Student: The site on the addiction module toxin RelE, from an Anaerolineae bacterium, mixes greasy side chains with charged ones. How can an antibody Fv cover the first kind while satisfying the second?

The target: MSYKVVLASSFKKCVKRLKKRYPRVNKDVTEVVHELVIDPTIGAVIPGGEGTRKIRVRNSDAGKGKRGGYRLIYFVSEGREPLIYLLLLYSKADQSDVTQQELSALLAEISGDLEA

The starting binder: VH: EVQLVESGPALVKPTQTLTLTCSFSGFSLSTKIFSVSWIRQPPGKALEWLALIFSVEDMTYITYSSSLKTRLTISKDTSKSQVVLTMTNMDPVDTATYYCARPDSSIPGSAGVPALWGRGTLVTVSS VL: QPVLTQPPSASGTPGQRVTISCSGSSSNFARLHVSWYQQVPGTAPKLLIYGNSNRPSGVPDRFSGSKSATSASLAISGLQSEDEADYYCAAWVLGDGYYLVFGGGTKLTVL

Folding the sequences together gives this model.
Amino acid sequence: MSYKVVLASSFKKCVKRLKKRYPRVNKDVTEVVHELVIDPTIGAVIPGGEGTRKIRVRNSDAGKGKRGGYRLIYFVSEGREPLIYLLLLYSKADQSDVTQQELSALLAEISGDLEA
Amino acid sequence: EVQLVESGPALVKPTQTLTLTCSFSGFSLSTKIFSVSWIRQPPGKALEWLALIFSVEDMTYITYSSSLKTRLTISKDTSKSQVVLTMTNMDPVDTATYYCARPDSSIPGSAGVPALWGRGTLVTVSS
Amino acid sequence: QPVLTQPPSASGTPGQRVTISCSGSSSNFARLHVSWYQQVPGTAPKLLIYGNSNRPSGVPDRFSGSKSATSASLAISGLQSEDEADYYCAAWVLGDGYYLVFGGGTKLTVL
């Protein structure tokens, strides 16, 4: 089966918040999602993240320079139904990294889906 | 059963705008993941990709062939189960068979790969 | 723009093994995921191989794909007369956005 994509509640909240500052965030994220459905392994595995991965997303609303774009946190389920869970999106201007506690909370959020 | 059907004019005069429609049956454009490409093939020549519309829920990414992007617009109409391509300022060199294509959801790991193709529609650009 | 290069033609006799190459001019070729299409004249292309080496259900196992850092190959073993067609490689390539690039095509003649 082809990979399906699931947007977690936390991810949707992040996009909604960021869109207030960055009108093109949907386009920028969706470009990377297209890349992920071709190859979901391109993001770096987060050490201690229980299989979560991180990938850079360009911020087309920000000028070149000090801003490092966004980071997309995601998880790939290889079970009977291959799935890509989009868990979190943050701007590097707002947050430099994600904690293990944050990652565990995000994975707990989707744990019911993972059993299915 | 999923089917794609291209429709539009068979003949277009130089400088006119071409509008092509890709009509779908067997699935809804309101599905969570949607991917449709337009590809053309001049008679006796290679396949040439033109445009992609890719959506995840209400998030959309559109990209065009770099050499043709100023002439192309792609959109979807969910209510009609259609994807529409417009191409401005047509020229005789644009004479080709035009295809729409999408991934086949039954093929594992192929969500970005055009697999289901319409039969194509020939567009001739001539005075 | 990245280019995928194929030989313009190939030939073989029934029962033989034939390979068709696909190479890129970009140093990023190693990261590409190559697909292969068969096109019988007058028909739409048919997907034979995706993700470098994966074969969709319904495609005979005599079709196989392989990939190195600098090239990709489609192999057809046990060549049959109905394999006479045009063959295209393709891949999504990153530029100022993602573009699908097709090779120039290879016309396979079955002698």
């Amino acid at each position: 089966m082809s990979y399906k994509v699931v947007l977690a509640s936390s991810f949707k909240k992040c996009v909604k918040r960021l869109k207030k500052r960055y009108p093109r965030v949907n386009k920028d994220v969706t470009e990377v999602v297209h890349e992920l459905v071709i190859d979901p392994t391109i993001g770096a595995v987060i050490p201690g993240g229980e299989g979560t991965r991180k990938i850079r997303v360009r911020n087309s609303d920000a000028g070149k320079g000090k801003r490092g774009g966004y980071r997309l946190i995601y998880f790939v389920s290889e079970g009977r139904e291959p799935l890509i869970y989009l868990l979190l999106l943050y701007s590097k201007a707002d947050q430099s990294d994600v904690t293990q506690q944050e990652l565990s909370a995000l994975l707990a959020e989707i744990s019911g889906d993972l059993e299915a | 059963e999923v089917q794609l059907v291209e429709s539009g004019p068979a003949l277009v005069k130089p400088t006119q705008t071409l509008t092509l429609t890709c009509s779908f049956s067997g699935f809804s454009l309101s599905t969570k993941i949607f991917s449709v490409s337009w590809i053309r093939q001049p008679p006796g020549k290679a396949l040439e990709w033109l445009a992609l519309i890719f959506s995840v829920e209400d998030m959309t990414y559109i990209t065009y062939s770099s050499s043709l992007k100023t002439r192309l617009t792609i959109s979807k109409d969910t209510s009609k189960s259609q994807v529409v391509l417009t191409m401005t300022n047509m020229d005789p060199v644009d004479t080709a068979t035009y295809y729409c294509a999408r991934p086949d959801s039954s093929i594992p790991g192929s969500a970005g790969v055009p697999a289901l193709w319409g039969r194509g529609t020939l567009v001739t650009v001539s005075s | 723009q990245p280019v995928l290069t194929q030989p313009p033609s190939a030939s073989g006799t029934p029962g033989q093994r034939v390979t068709i190459s696909c190479s890129g001019s970009s140093s990023n070729f190693a990261r590409l995921h190559v697909s292969w299409y068969q096109q019988v004249p007058g028909t739409a292309p048919k997907l034979l191989i995706y993700g470098n080496s994966n074969r969709p259900s319904g495609v005979p196992d005599r079709f196989s794909g392989s990939k190195s850092a600098t090239s990709a190959s489609l192999a057809i073993s046990g060549l049959q007369s109905e394999d006479e067609a045009d063959y295209y490689c393709a891949a999504w390539v990153l530029g100022d956005g993602y573009y699908l690039v097709f090779g120039g095509g290879t016309k396979l003649t079955v002698l």

Tutor: We can compare variants with the running best, initially that starting design. All structures and binding effects here are computed, not measured. Numbering is sequential along each chain; binder residues are marked VH or VL, and unmarked ones are the target's.

Student: I need a binder at least as good as the running best. Does VH D to L at position 104, with VL H to M at position 33, clear that bar?

Tutor: Yes, it is predicted to match it. VL M33 still lies against target I38 but loses the histidine's hydrogen bond to D39, which seems dispensable. VH position 104 only grazes S2 either way. A tie leaves the running best unchanged.

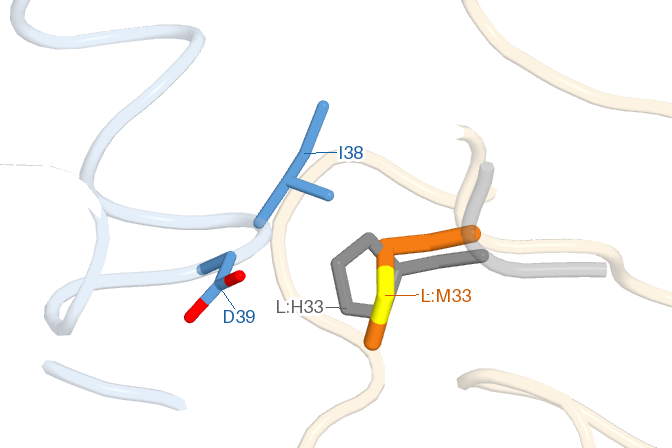
VL H to M at position 33 near target I38 and D39, with the old side chain gray, the new one orange and target residues blue. In every panel, a dashed line is a polar contact in that particular model; some don't hold up in repeat predictions, and the text doesn't count them.

Student: Tell me whether VH I to E at position 33, with VL Y to F at position 98, affects binding.

Tutor: It seems to: predicted binding weakens. VH E33 trades packing on target K4 and V5 for a hydrogen bond to the V5 backbone. VL F98 touches H34, E35 and I38 but lacks the hydroxyl that bonded to E35. Replacing nonpolar cover on V5 with a charge may be the cost, though neither edit is isolated.

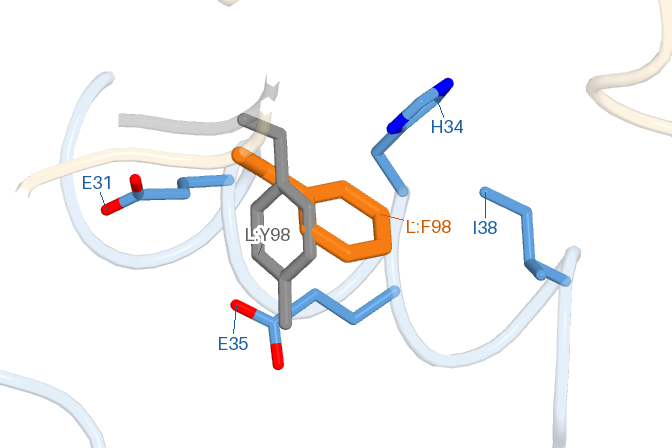
VL Y to F at position 98, with target E31, H34, E35 and I38.

Student: How does VH P to I at position 108, with VH G to R at position 109, fare against the running best?

Tutor: About equally, by prediction. VH I108 stays peripheral, and VH R109 forms a backbone-to-backbone hydrogen bond with target M1. Packing on V37 and F11 is lost elsewhere, perhaps offsetting that gain.

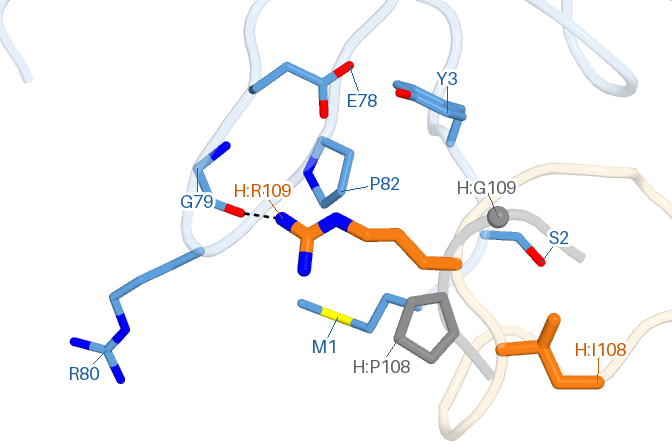
VH P to I at position 108 and G to R at position 109, near target M1, S2 and Y3.

Student: Does VH M to F at position 59, with VL H to P at position 33, clear the bar?

Tutor: No, it is predicted to fall short. The VH F59 ring keeps target N26 but exchanges F11 and V29 for L7, V15 and T30. VL P33 keeps I38 and loses D39. Either the bulkier ring or proline's backbone constraint could be responsible.

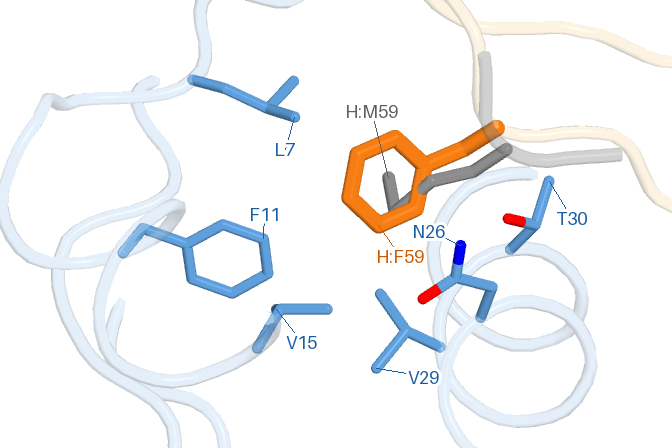
VH M to F at position 59, with target L7, F11, V15, N26, V29 and T30.

Student: Is binding affected by VH M to L at position 59, with VH A to P at position 111?

Tutor: It doesn't appear to be, in the predictions. VH L59 retains target F11 and N26 and swaps V29 for L7 and T30, so leucine seems a fair nonpolar substitute. VH P111 gives up V37 and only brushes I38.

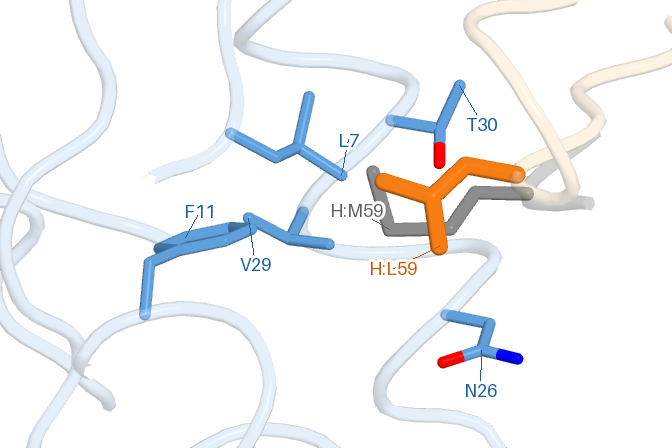
VH M to L at position 59, with target L7, F11, N26, V29 and T30.

Student: Describe how VH E to V at position 57, with VL D to Y at position 96, fares.

Tutor: Far worse, with no reliable binding arrangement predicted. VH E57 rests on target L7 and forms a salt bridge with K12, which valine cannot make. VL D96 hardly reaches R58, making the lost charge pair the likelier cause, though the new tyrosine could contribute.

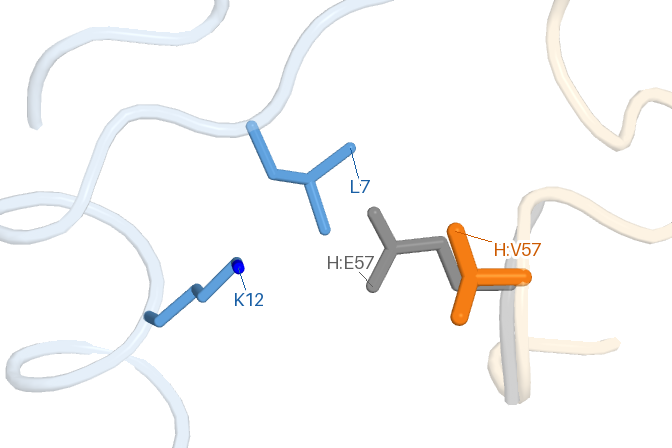
VH E to V at position 57, with target L7 and K12.

Student: Is the variant with VH S to A at position 110 and VL Y to F at position 98 at least as good as the running best?

Tutor: Yes, a predicted match. Each edit removes a hydroxyl, and the hydrogen bonds to target S2 and E35 go with them. VL F98 still sits against H34 and E35. Neither bond looks essential.

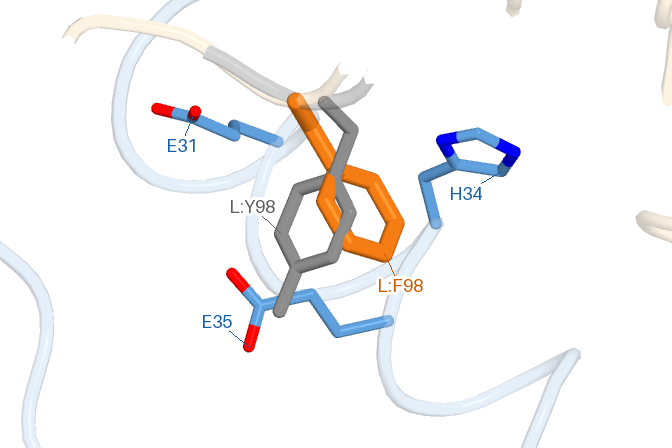
VL Y to F at position 98, with target E31, H34 and E35.

Student: Tell me whether VH F to D at position 54, with VL D to L at position 96, affects binding.

Tutor: It seems to: predicted binding weakens greatly, and the binder cannot be placed with confidence. VH F54 covers target T30, V33, H34 and V37 along one helix face. Aspartate would bring a small, water-loving side chain to that largely nonpolar patch. This probably matters more than replacing VL D96, on the fringe near R58.

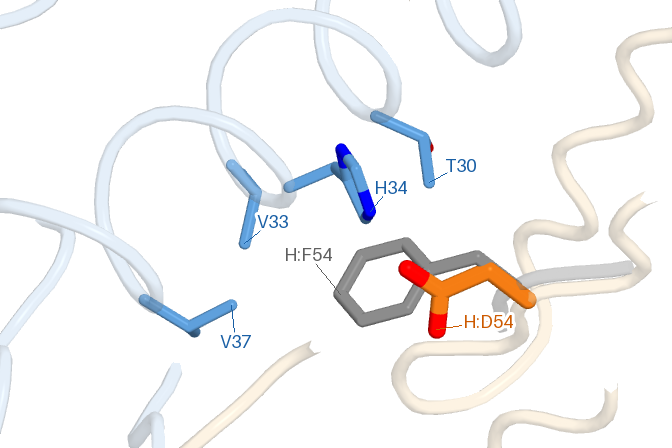
VH F to D at position 54, laid onto the earlier design's pose, with target T30, V33, H34 and V37.

Student: How does VH I to P at position 33, with VH T to I at position 60, fare?

Tutor: It is expected to fare about equally. VH P33 loses target K4 but keeps nonpolar contact with V5. VH I60, like the threonine, merely skims K27 and T30, and now N26 too.

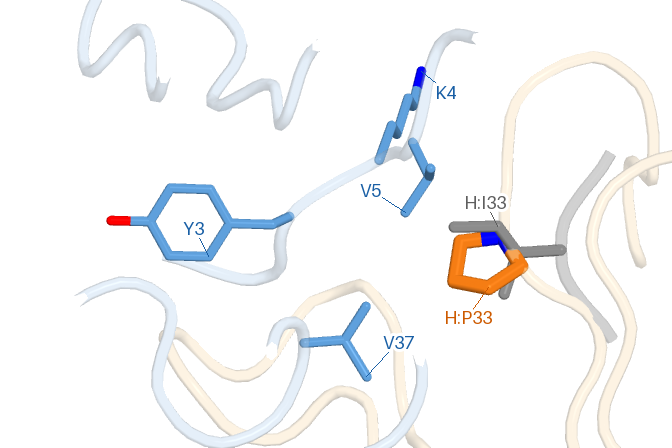
VH I to P at position 33, with target Y3, K4, V5 and V37.

Student: Does VH P to M at position 108, with VH A to M at position 111, clear the bar?

Tutor: Yes, it matches in the predictions. VH M108 settles against target M1, which proline only grazed, and VH M111 touches V37 as alanine did. The longer side chains bring no evident advantage.

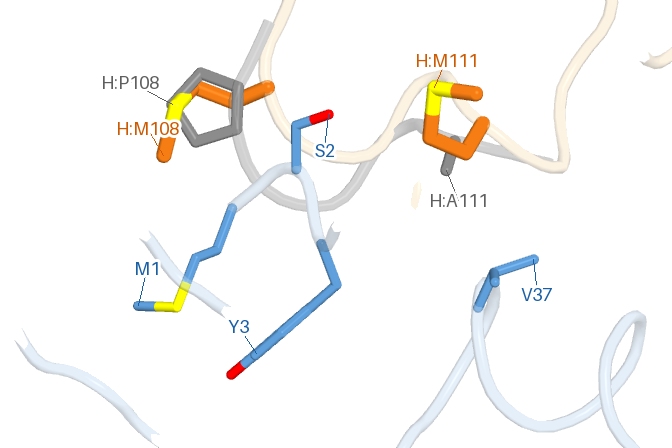
VH P to M at position 108 and A to M at position 111, with target M1, S2, Y3 and V37.

Student: Does VH G to L at position 109, with VL H to L at position 33, change binding?

Tutor: Predicted binding doesn't appear to change. VH L109 gains packing on target Y3 and P82, while VL L33 keeps I38 and D39 without the hydrogen bond. Contacts with L7, F11 and V37 slip elsewhere, possibly cancelling the gain.

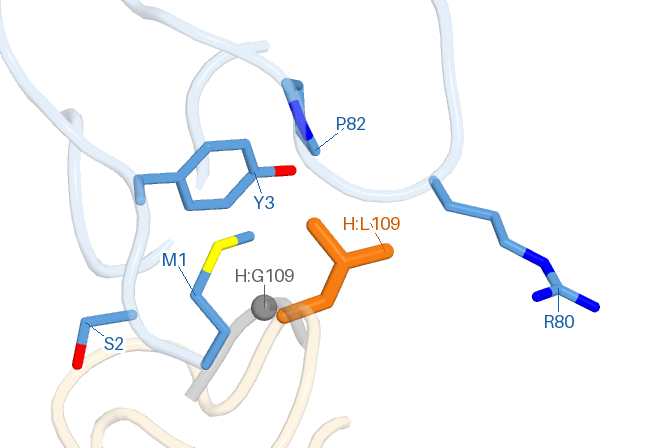
VH G to L at position 109, with target M1, S2, Y3, R80 and P82.

Student: Briefly, how does VH F to M at position 54, with VL H to N at position 33, fare?

Tutor: It is predicted to fare far worse, with no trustworthy complex. Methionine and leucine are tolerated at VL position 33, so suspicion falls on VH position 54, although asparagine isn't cleared. The target helix around V33 and H34 may need a broad, flat ring that a flexible chain cannot imitate.

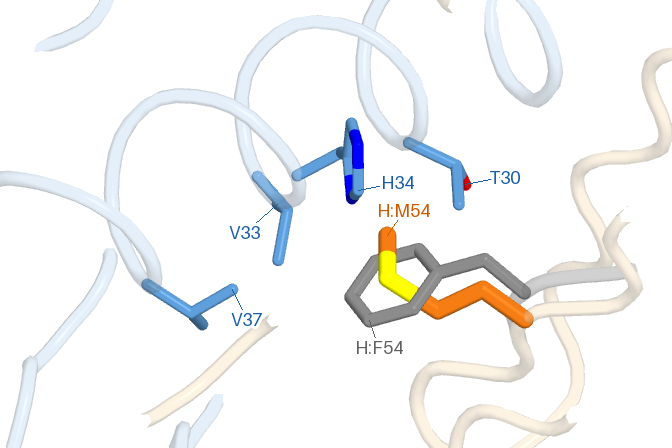
VH F to M at position 54, with target T30, V33, H34 and V37.

Student: Does VH E to Q at position 57, with VH M to N at position 59, reach the level of the running best?

Tutor: No, it falls far short in the predictions, and its placement is uncertain. Glutamine keeps glutamate's shape but lacks the charge that pairs with target K12. Asparagine is short and polar where methionine meets F11, N26 and V29. Either loss could matter.

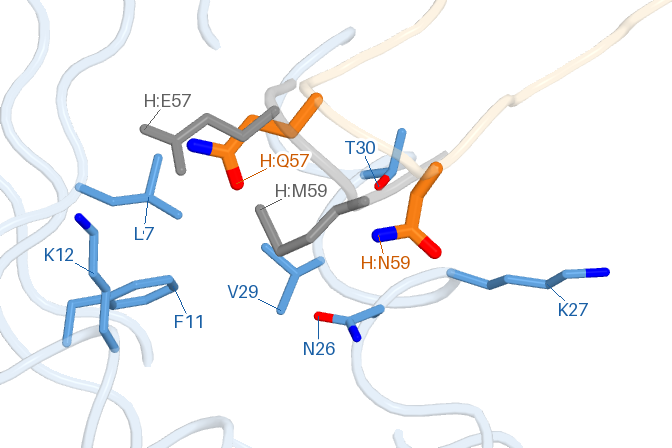
VH E to Q at position 57 and M to N at position 59, near target L7, F11, K12, N26 and V29.

Student: Tell me whether VH K to S at position 32, with VL Y to F at position 98, affects binding.

Tutor: It doesn't appear to, as modelled. VH S32 hydrogen-bonds to the target V5 backbone, where lysine had no lasting contact, while VH I33 loses K4. VL F98 gives up the bond to E35 but lies against E31, H34 and E35.

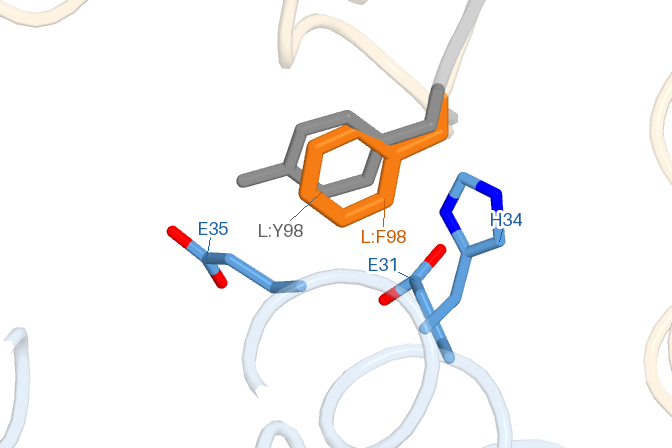
VL Y to F at position 98, beside target E31, H34 and E35.

Student: How does VH I to M at position 33, with VH I to T at position 107, fare?

Tutor: It is predicted to fare better, and becomes the running best. VH M33 keeps target V5 but loses K4, and VH T107 loses the backbone hydrogen bond to S2. VL Y98 gains E31 and H34, while some packing on V33 and V37 disappears. These contacts don't explain the improvement, and both edits carry forward together.

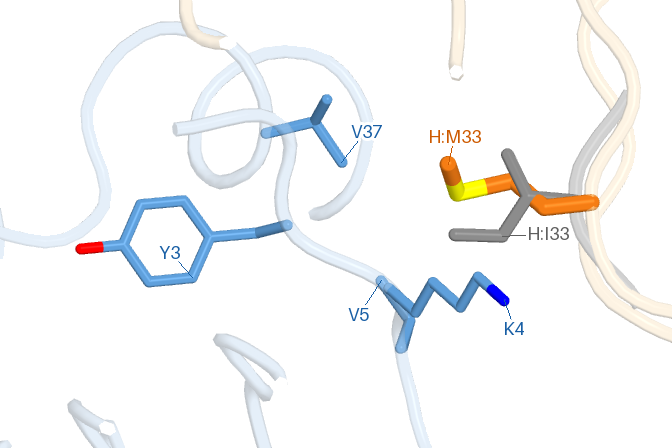
VH I to M at position 33, with target Y3, K4, V5 and V37.

Student: Does adding VH G to P at position 112 and VL Y to T at position 98 clear that new bar?

Tutor: Yes, it is predicted to surpass it, so both edits join the running best. VH P112 presses against target V37 and I38, where glycine only skimmed V37. The smaller VL T98 hydrogen-bonds to H34 instead of E35 and touches H34, E35 and I38. Proline may steady the loop while threonine allows a closer fit, but their shares can't be separated.

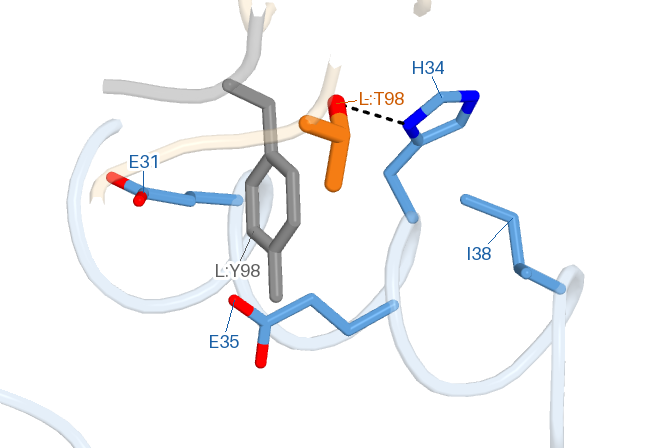
VL Y to T at position 98, with target E31, H34, E35 and I38.

Student: Does VH P to G at position 103, with VH T to N at position 107, affect binding?

Tutor: It seems to: predicted binding weakens. In the running best, VH P103 rests on target M1, and VH T107 now bonds to S2 through both backbone and side chain. Glycine loses that packing, asparagine scarcely reaches S2, and VH M33 lets go of M1 and K4. Together the edits appear to loosen the hold on the target's N-terminus.

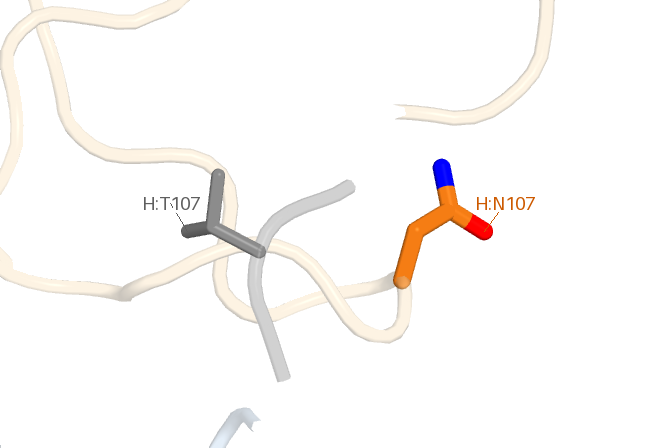
VH T to N at position 107, with the old binder laid onto the new pose and no target residue close enough to draw.

Student: Which design is best overall?

Tutor: The one with VH I to M at position 33, VH I to T at position 107, VH G to P at position 112 and VL Y to T at position 98. It is predicted to bind far better than the start, with a confidently modelled interface.

Its sequence: VH: EVQLVESGPALVKPTQTLTLTCSFSGFSLSTKMFSVSWIRQPPGKALEWLALIFSVEDMTYITYSSSLKTRLTISKDTSKSQVVLTMTNMDPVDTATYYCARPDSSTPGSAPVPALWGRGTLVTVSS VL: QPVLTQPPSASGTPGQRVTISCSGSSSNFARLHVSWYQQVPGTAPKLLIYGNSNRPSGVPDRFSGSKSATSASLAISGLQSEDEADYYCAAWVLGDGTYLVFGGGTKLTVL

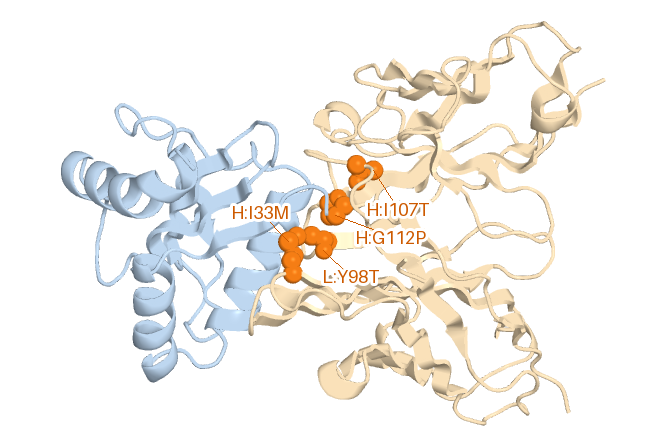
The whole final complex, with the target pale blue, the binder pale orange and side chains that differ from the start as orange spheres.

Student: What does this target want from a binder?

Tutor: The predictions favor aromatic cover for the target helix from T30 to I38, supplied by VH F54, VH Y61 and VL W92. Beside them, they favor compact residues: VH P112 against V37 and I38, and VL T98 bonding to H34. They also favor an acid at VH position 57 facing K12, and methionine or leucine at VH position 59.

At the target's N-terminus, the favored arrangement has nonpolar VH M33 on V5, VH P103 on M1, and hydrogen bonds to S2 from VH T107 and the nearby loop backbone. Extra bulk at VH positions 108, 109 and 111 brings no predicted gain.

The predictions argue against removing the ring at VH position 54, neutralizing VH position 57, putting an acid at VH position 33, or stripping the contacts with M1 and S2. Because the edits come in pairs, each preference for a single position remains an inference.